A binder at this site has to solve two chemical problems at once: fit against loops that offer exposed backbone and hydrophobic side chains, and satisfy a neighbouring helical surface crowded with polar and charged groups. The target is the Activator of Hsp90 ATPase homologue 1/2-like C-terminal domain-containing protein from Cryptosporidium, possibly a single domain of it.

Target sequence: MTTISSKAYFRVPPSILYQSMLDERELTRLALGSPCKMDASIGGKFSLYNNYVEGEIEYLEPSRKIVQKWRCNSWKPDVYSKVTIEFLDIIGETDCTEIVLKQTSIPSLDKFGNPGCSDQCLIGWESNFWDRFEKVLGYPRLK

Starting antibody Fv: VH: DVQLQQSGAELVRPGASVKLSCKASGYSFTNHAMHWVKQTPVHGLEWIGAINPDTDYTAYSQKFKGKATKTADKSSSTAYMELRSLTSEDSAVYYCTILDPYWNYFLYWGQGTLVTVSS VL: DIVMTQSPKSMSMSVGERVTLSCKASENINRMLSWYQQKPEQSPKLLIYGATNRHTGVPDRFTGSGSATDFTLTLSSVQAEDLADYYCGQAQVPPATFGAGTKLELK

Modelled complex:
């Protein structure tokens, strides 16, 4: 079991990024039309990237925090990580957000015995979420 | 076994329209967006756009806006692409294809439909 | 749009030779690069995804490497059946874009 962290910075308010993580239509745009389902409530289930990612929402703090059970379909059945996503103001800036993601309990091996589940998650958050927030949804990314 | 079966070759005149089809089998049709790719010797492989048959999501490359219209019929598991106002520049092989949404590659491809626009 | 630049445009070789094909992306695409093989009158066939992962059934003489903007496809010992066009492509950032291809021919 491993832990990863991922961060990204945007020139949009926390409420916008928070909503984009929970809006089924925006998630579908982010995935270039791949099916996404999102029940954006505590206990609500989700499926992203045509069920390549699935999970359940454990906690919501509007515009500030999402906690979810989260897995890739390549993991052994019923193996979940815990993802905590925080949407923080940037000190000295208006309408900017620092996204802080922490993911714990990532399995060491997938269901085929291959290593690299933590790298898969890191690459996925950067490529399929943060970069696409800018490149697909138009949210200016800060360095 | 995922299969994408495309309609047969088309010989059409400039200014006409053509509607290409792509019948999907071996998966649930609404579980994947359908992508279309044009291939010519001059420009190589060019992505045209995508349609999700379940959510009305569509996307078009800027180059193909106004040229191509994509639709889908869930009851027949068939995606369509209509090309209008055809010119010789539209002569190409057209593929339907499915993207792996996590690793972002095109895995399943139709056999291609040759469109020839001639006067 | 992300421009994918492949080199060389073509190359002639003998069976058994080692071949390296280059693909450069105009922007950082992390490891989200794919390689395709296309034989005459056929649709493209996936070889490599995620820059380095062989698709099921692809011989281990095919090796992908690179990240960010610079990627290579290496054939350790070319076989007659490997004569084809080879394309790199990305679909991380719309529009999806492909290189112009490298044609591999026998001497």
């Amino acid at each position: 079991m491993t832990t990863i962290s991922s961060k990204a910075y945007f020139r949009v308010p926390p409420s916008i990024l928070y909503q984009s993580m929970l809006d089924e239509r925006e998630l579908t745009r982010l995935a270039l039309g791949s099916p996404c389902k999102m029940d954006a409530s505590i206990g609500g289930k989700f499926s992203l990237y045509n069920n390549y990612v699935e999970g359940e929402i454990e906690y919501l703090e509007p515009s500030r925090k999402i906690v979810q059970k989260w897995r890739c379909n390549s993991w052994k059945p019923d193996v979940y990580s815990k993802v905590t996503i925080e949407f923080l103001d940037i000190i000295g800036e208006t309408d900017c957000t620092e996204i802080v993601l922490k993911q714990t309990s990532i399995p060491s091996l997938d269901k085929f015995g291959n290593p690299g589940c933590s790298d898969q998650c890191l690459i996925g958050w950067e490529s399929n979420f943060w970069d696409r927030f800018e490149k697909v949804l138009g949210y200016p990314r800060l360095k | 076994d995922v299969q994408l079966q495309q309609s047969g070759a088309e010989l059409v005149r400039p200014g006409a329209s053509v509607k290409l089809s792509c019948k999907a089998s071996g998966y649930s049709f609404t579980n994947h967006a359908m992508h279309w790719v044009k291939q010519t010797p001059v420009h190589g492989l060019e992505w045209i756009g995508a349609i999700n048959p379940d959510t009305d999501y569509t996307a078009y490359s800027q180059k193909f806006k106004g040229k191509a219209t994509k639709t889908a019929d869930k009851s027949s598991s068939t995606a369509y692409m209509e090309l209008r106002s055809l010119t010789s520049e539209d002569s190409a092989v057209y593929y339907c294809t499915i993207l792996d949404p996590y690793w972002n590659y095109f895995l399943y491809w139709g056999q291609g439909t040759l469109v020839t626009v001639s006067s | 749009d992300i421009v994918m630049t492949q080199s060389p445009k073509s190359m002639s070789m003998s069976v058994g030779e080692r071949v390296t094909l280059s693909c450069k992306a105009s922007e950082n695409i992390n490891r989200m690069l794919s390689w395709y093989q296309q034989k005459p009158e056929q649709s493209p066939k996936l070889l490599i995804y995620g820059a380095t992962n062989r698709h099921t059934g692809v011989p281990d003489r095919f090796t992908g490497s690179g990240s960010a903007t610079d990627f290579t496809l290496t054939l350790s010992s070319v076989q007659a059946e490997d004569l084809a066009d080879y394309y790199c492509g990305q679909a991380q950032v719309p529009p999806a874009t492909f290189g112009a291809g490298t044609k591999l021919e026998l001497k």

Binder residues are labelled HC (heavy chain) or LC (light chain) and numbered sequentially along each chain; unlabelled residues belong to the target. All structures and outcomes here are computed predictions, not measurements. Each round is compared with the parent sequence, meaning the best design so far.

## Round 1: LC E27W

LC E27W, in CDR-L1, is predicted to be neutral and is not kept. The glutamate forms a salt bridge with K135, whereas tryptophan only grazes that lysine, so the charge pair appears dispensable.

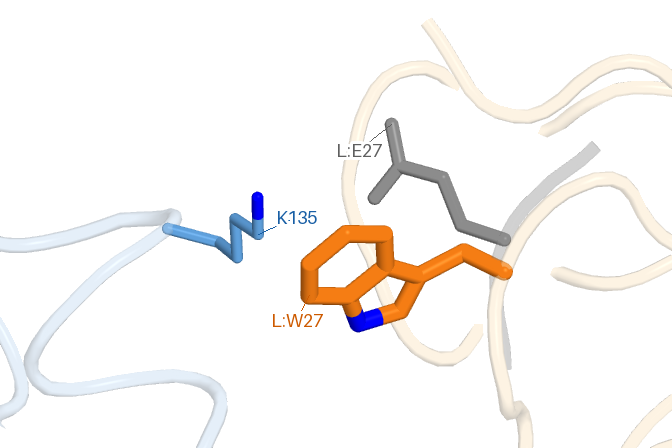
LC E27W beside target K135, with the old side chain gray, the new one orange and target residues blue. Throughout, dashed lines are the polar contacts of just the one model drawn; the description keeps to bonds found in a majority of the models.

## Round 2: LC A91V

In CDR-L3, LC A91V is predicted to be beneficial and enters the parent sequence. Valine keeps the backbone hydrogen bond to R132 and reaches L32, which HC L99 now also contacts. Better burial of this leucine plausibly outweighs losses elsewhere, including polar contacts with D131 and K135.

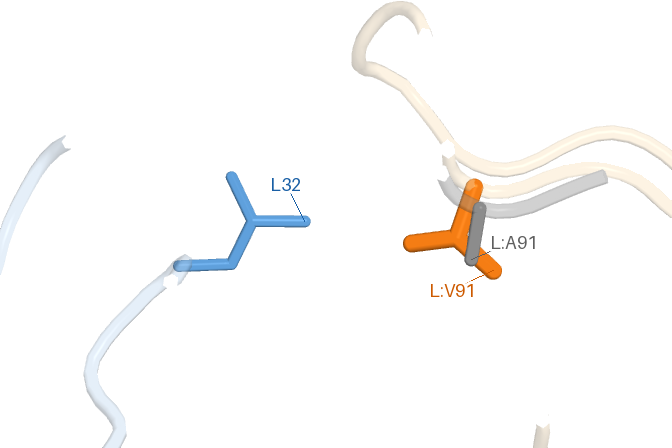
LC A91V with target L32.

## Round 3: HC A33V and HC Y102R

Together, HC A33V and HC Y102R are predicted to be deleterious, and both are dropped. In CDR-H1, valine rests against G33 as alanine does. In CDR-H3, tyrosine lies against Y49, Y52, V53 and G124 and hydrogen-bonds with Q120 and N128; arginine retains only Y52. A charge may suit this aromatic patch poorly, though neither change is tested alone.

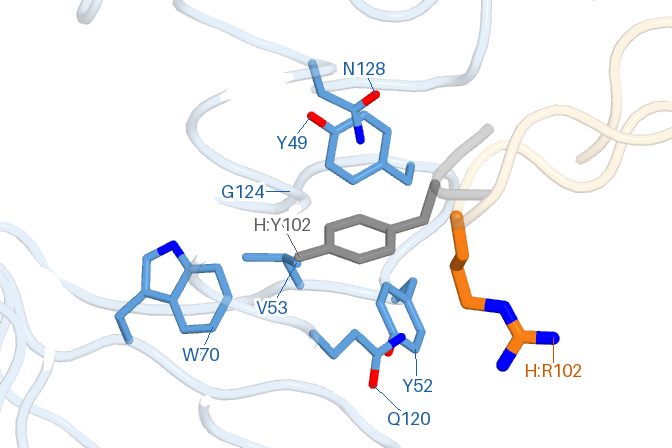
HC Y102R among target Y49, Y52, V53, Q120 and N128.

## Round 4: HC D54L and LC P94T

Pairing HC D54L with LC P94T is predicted to be strongly deleterious, so the parent sequence stands. CDR-H2 loses its salt bridge to K37, CDR-L3 loses proline's packing against L32 and V136, and neither replacement finds a lasting contact. That bridge also disappears in some neutral rounds, making the proline the likelier loss to matter.

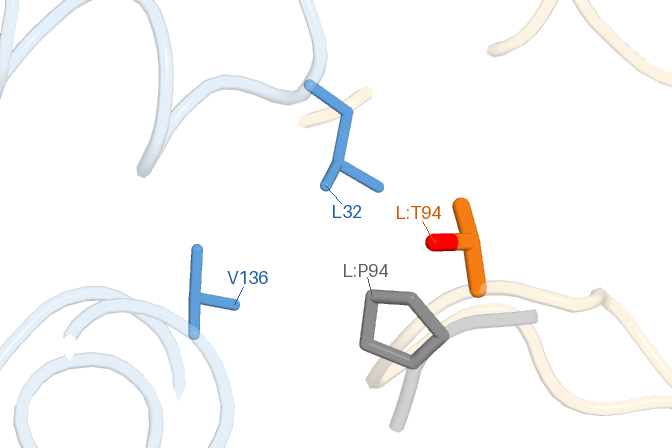
LC P94T with target L32 and V136.

## Round 5: HC N31G and HC N52Y

HC N31G with HC N52Y is predicted to be deleterious and is discarded. Glycine preserves CDR-H1's backbone hydrogen bond to N50. In CDR-H2, tyrosine trades asparagine's bond to the G33 backbone for one to the L32 backbone, while HC A33 and HC L99 lose their packing on this loop. The larger ring may crowd a close fit.

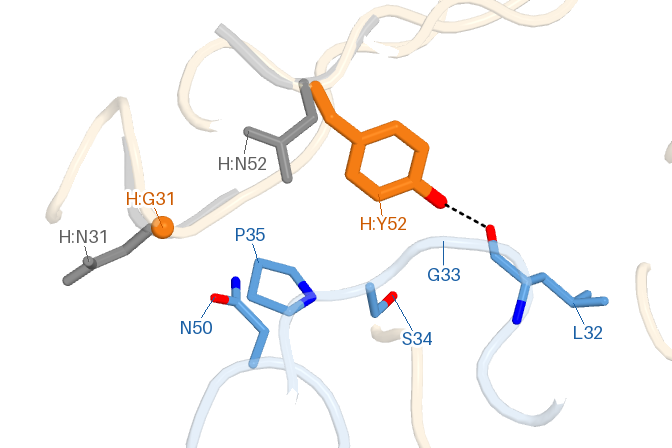
HC N52Y and HC N31G near target L32, G33, S34 and N50, with the old binder overlaid on the new pose.

## Round 6: HC Y57F and HC W103P

The combination of HC Y57F and HC W103P is predicted to be strongly deleterious; neither is retained. Phenylalanine in CDR-H2 keeps G33 but loses L32, and proline in CDR-H3 touches I123 where tryptophan meets Q120. Neighbouring HC Y102 loses its hydrogen bonds, suggesting that the loop shifts, although either change could be responsible.

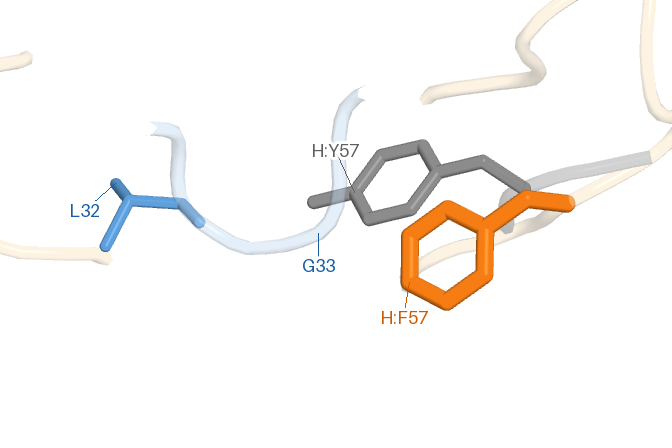
HC Y57F near target L32 and G33, with the old binder overlaid on the new pose.

## Round 7: HC A33P

HC A33P is predicted to be neutral, leaving the parent sequence as it is. Proline adds S34 to alanine's contact with G33, but contacts with K37 and V53 lapse elsewhere, perhaps cancelling any gain.

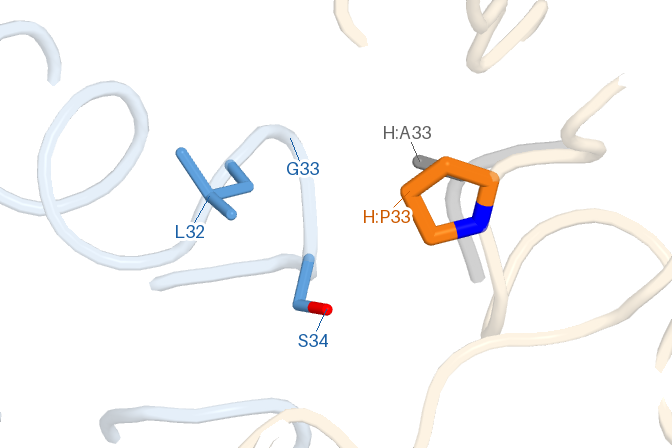
HC A33P beside target L32, G33 and S34.

## Round 8: HC Y57P

On its own, HC Y57P is predicted to be deleterious and is rejected. Tyrosine covers L32 and G33, while proline holds no target residue. Glycine has no side chain to shield its backbone, so a broad ring lying over it is probably useful.

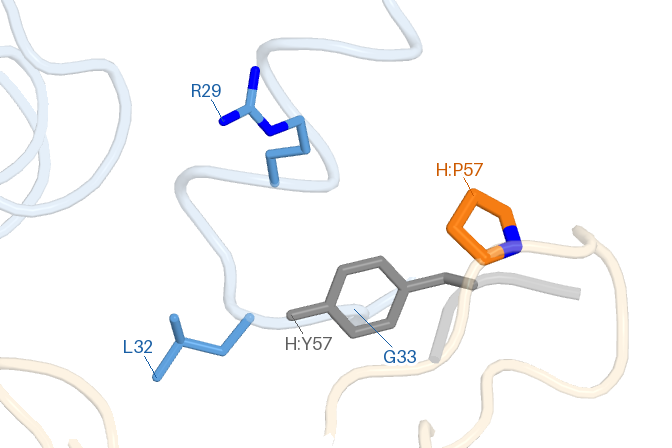
HC Y57P near target R29, L32 and G33.

## Round 9: HC Y102P and LC N30Y

HC Y102P plus LC N30Y is predicted to be beneficial, and both carry forward. Proline sheds much of the CDR-H3 tyrosine's footprint, keeping Y52 and the backbone bond to N128. In CDR-L1, asparagine's hydrogen bond to S127 gives way to a ring that lies along E126, S127 and D131 and hydrogen-bonds with both acidic residues. This blend of packing and polarity seems the likelier source of the gain, but the pair leaves the credit unresolved.

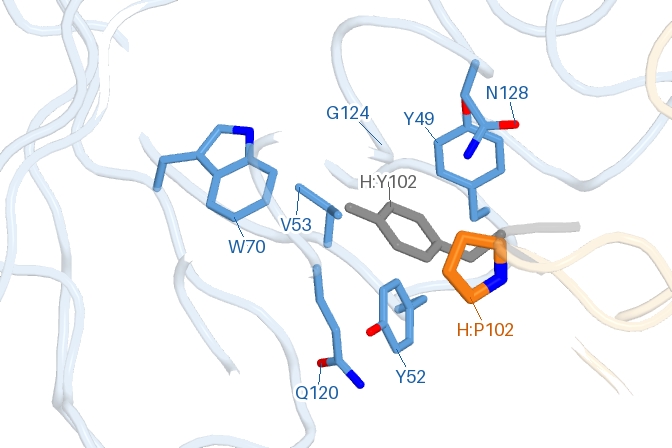
HC Y102P among target Y49, Y52, V53, Q120 and N128.

## Round 10: LC R31S

The CDR-L1 change LC R31S is predicted to be neutral and is not adopted. Arginine only brushes I123 and serine has no stable partner, consistent with a peripheral position.

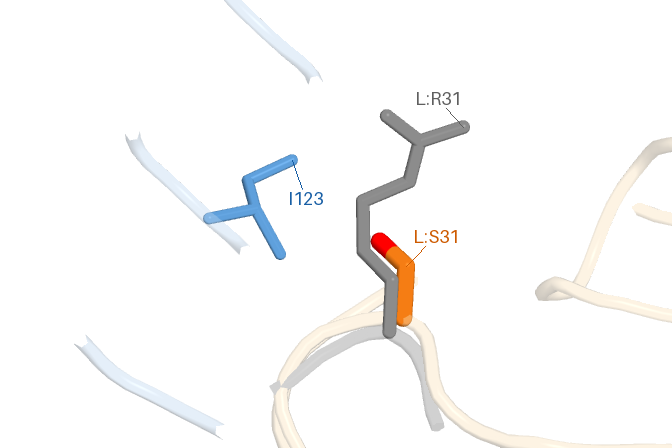
LC R31S beside target I123.

## Round 11: LC M32K

LC M32K, next along CDR-L1, is predicted to be beneficial and joins the parent sequence. Methionine simply leans on S127, whereas lysine donates hydrogen bonds to S127 and N128. HC N104 also regains a bond to R132. Satisfying these polar groups apparently outweighs placing a positive charge near that arginine.

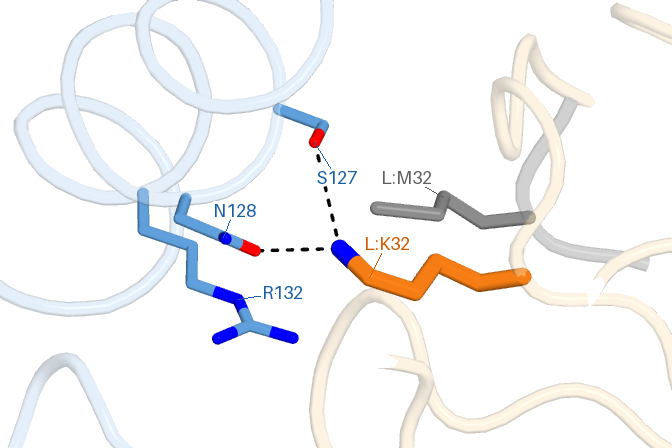
LC M32K with target S127, N128 and R132.

## Round 12: LC K32Y

At the same position, LC K32Y is predicted to be strongly deleterious, so lysine stays. Tyrosine packs against I123 and S127 and still bonds to S127, but the N128 bond disappears, as does that between HC N104 and R132. This polar network seems worth more than extra packing or relief from charge repulsion.

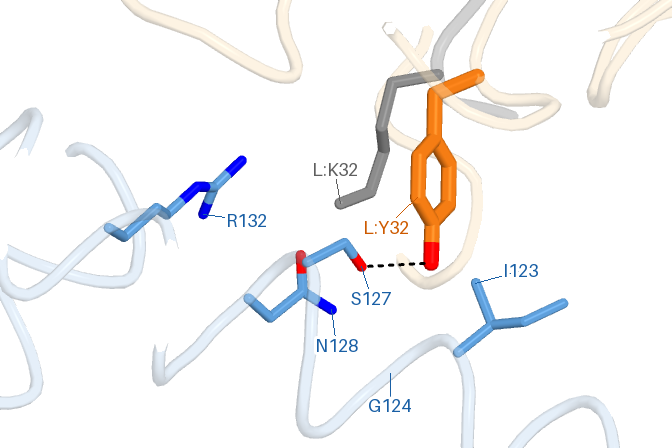
LC K32Y with target I123, S127, N128 and R132.

## Round 13: HC N31D

HC N31D is predicted to be neutral and is left out. Aspartate sits against N50 just as the similarly shaped asparagine does, and its charge finds no partner.

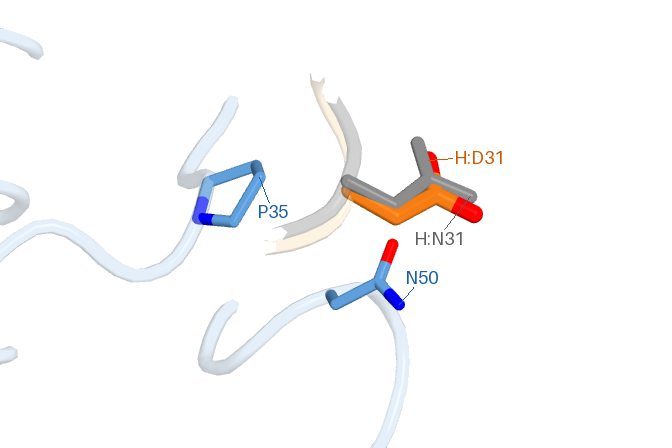
HC N31D near target P35 and N50.

## Round 14: HC A33P and HC T55V

Combined with HC T55V, HC A33P is predicted to be beneficial, and the parent sequence takes both. Proline firms up a faint contact with G33. In CDR-H2, valine replaces threonine's hydroxyl with a methyl, keeping T28 and adding nonpolar P35. LC Y30 also gains a bond to D131. Because proline alone is neutral in round 7, valine probably contributes, although the parent sequence differs here.

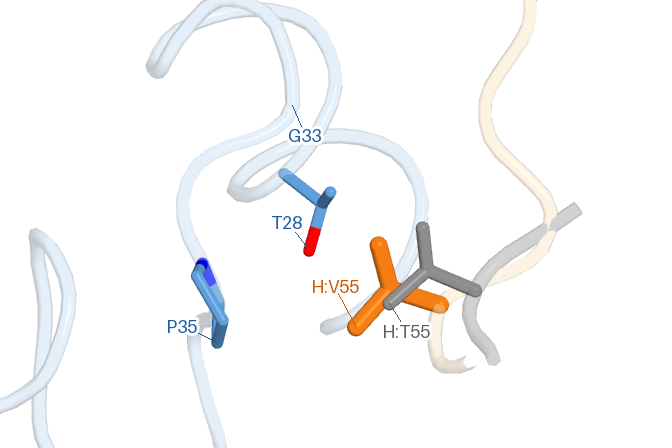
HC T55V with target T28, G33 and P35.

## Round 15: HC V55I and LC N28Y

HC V55I and LC N28Y are jointly predicted to be deleterious and are set aside. Isoleucine keeps T28 but exchanges P35 for G33, and the CDR-L1 tyrosine loses asparagine's glancing contact with K135. Hydrogen bonds to D131 and R132 vanish elsewhere; the contacts do not reveal which change disturbs them.

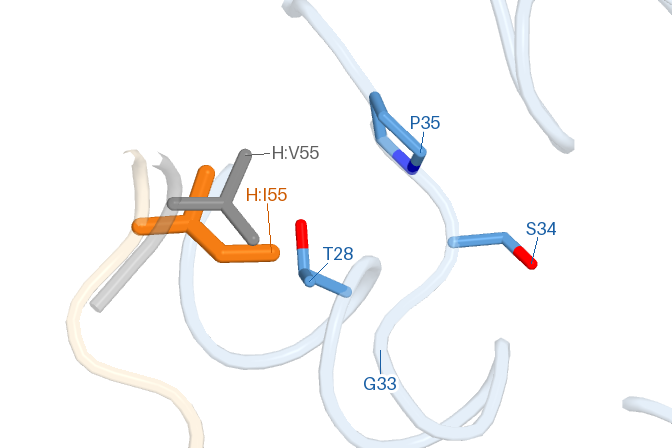
HC V55I with target T28, G33, S34 and P35.

## Round 16: HC N31T and HC P102V

Making HC N31T and HC P102V together is predicted to be neutral, and neither is kept. Threonine stays against N50 without the backbone hydrogen bond, and valine holds Y52 but releases Y49. Both positions seem to tolerate these compact alternatives.

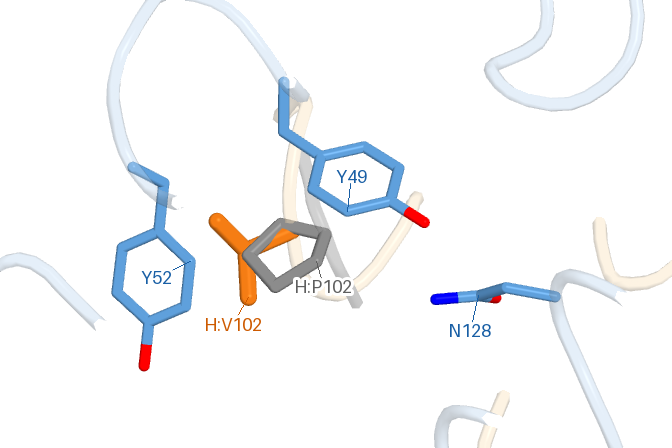
HC P102V near target Y49, Y52 and N128.

## Round 17: LC Y30S

LC Y30S is predicted to be strongly deleterious, and tyrosine remains. Its ring spans I123, E126, S127 and D131, with hydrogen bonds to E126 and D131; serine maintains none of this. The isolated change suggests that a hydroxyl is of little use here without the ring's reach and surface.

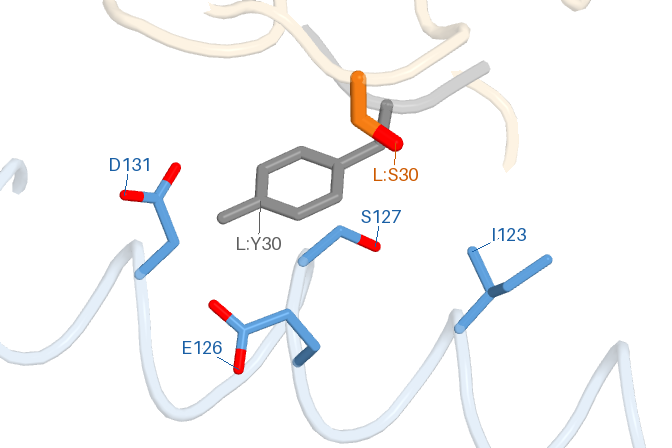
LC Y30S with target I123, E126, S127 and D131.

## What the predictions favor

The best design comes from round 14 and is predicted to bind far better than the start. It carries HC A33P, HC T55V, HC Y102P, LC N30Y, LC M32K and LC A91V.

Final sequence: VH: DVQLQQSGAELVRPGASVKLSCKASGYSFTNHPMHWVKQTPVHGLEWIGAINPDVDYTAYSQKFKGKATKTADKSSSTAYMELRSLTSEDSAVYYCTILDPPWNYFLYWGQGTLVTVSS VL: DIVMTQSPKSMSMSVGERVTLSCKASENIYRKLSWYQQKPEQSPKLLIYGATNRHTGVPDRFTGSGSATDFTLTLSSVQAEDLADYYCGQVQVPPATFGAGTKLELK

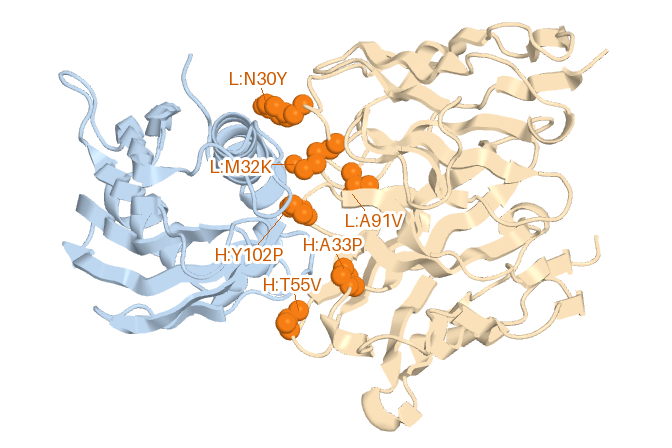
The final complex, with the target pale blue, the binder pale orange and side chains that differ from the start as orange spheres.

Along the target's polar helix, the predictions favor side chains that both reach and hydrogen-bond: LC Y30 for E126 and D131, and LC K32 for S127 and N128, with HC N104 and the CDR-L3 backbone holding R132. Around L32, G33 and P35, they favor compact nonpolar residues (LC V91 and, on evidence from paired changes, LC P94, HC P33 and HC V55) alongside the ring of HC Y57. Proline or valine appears sufficient against Y52 at HC 102, while HC 31, LC 27 and LC 31 show some freedom.

The predictions argue against serine at LC 30, tyrosine at LC 32 and proline at HC 57. Less certainly, since these come in pairs, they disfavor extra bulk at HC 52 or HC 55, arginine at HC 102, proline at HC 103 and threonine at LC 94.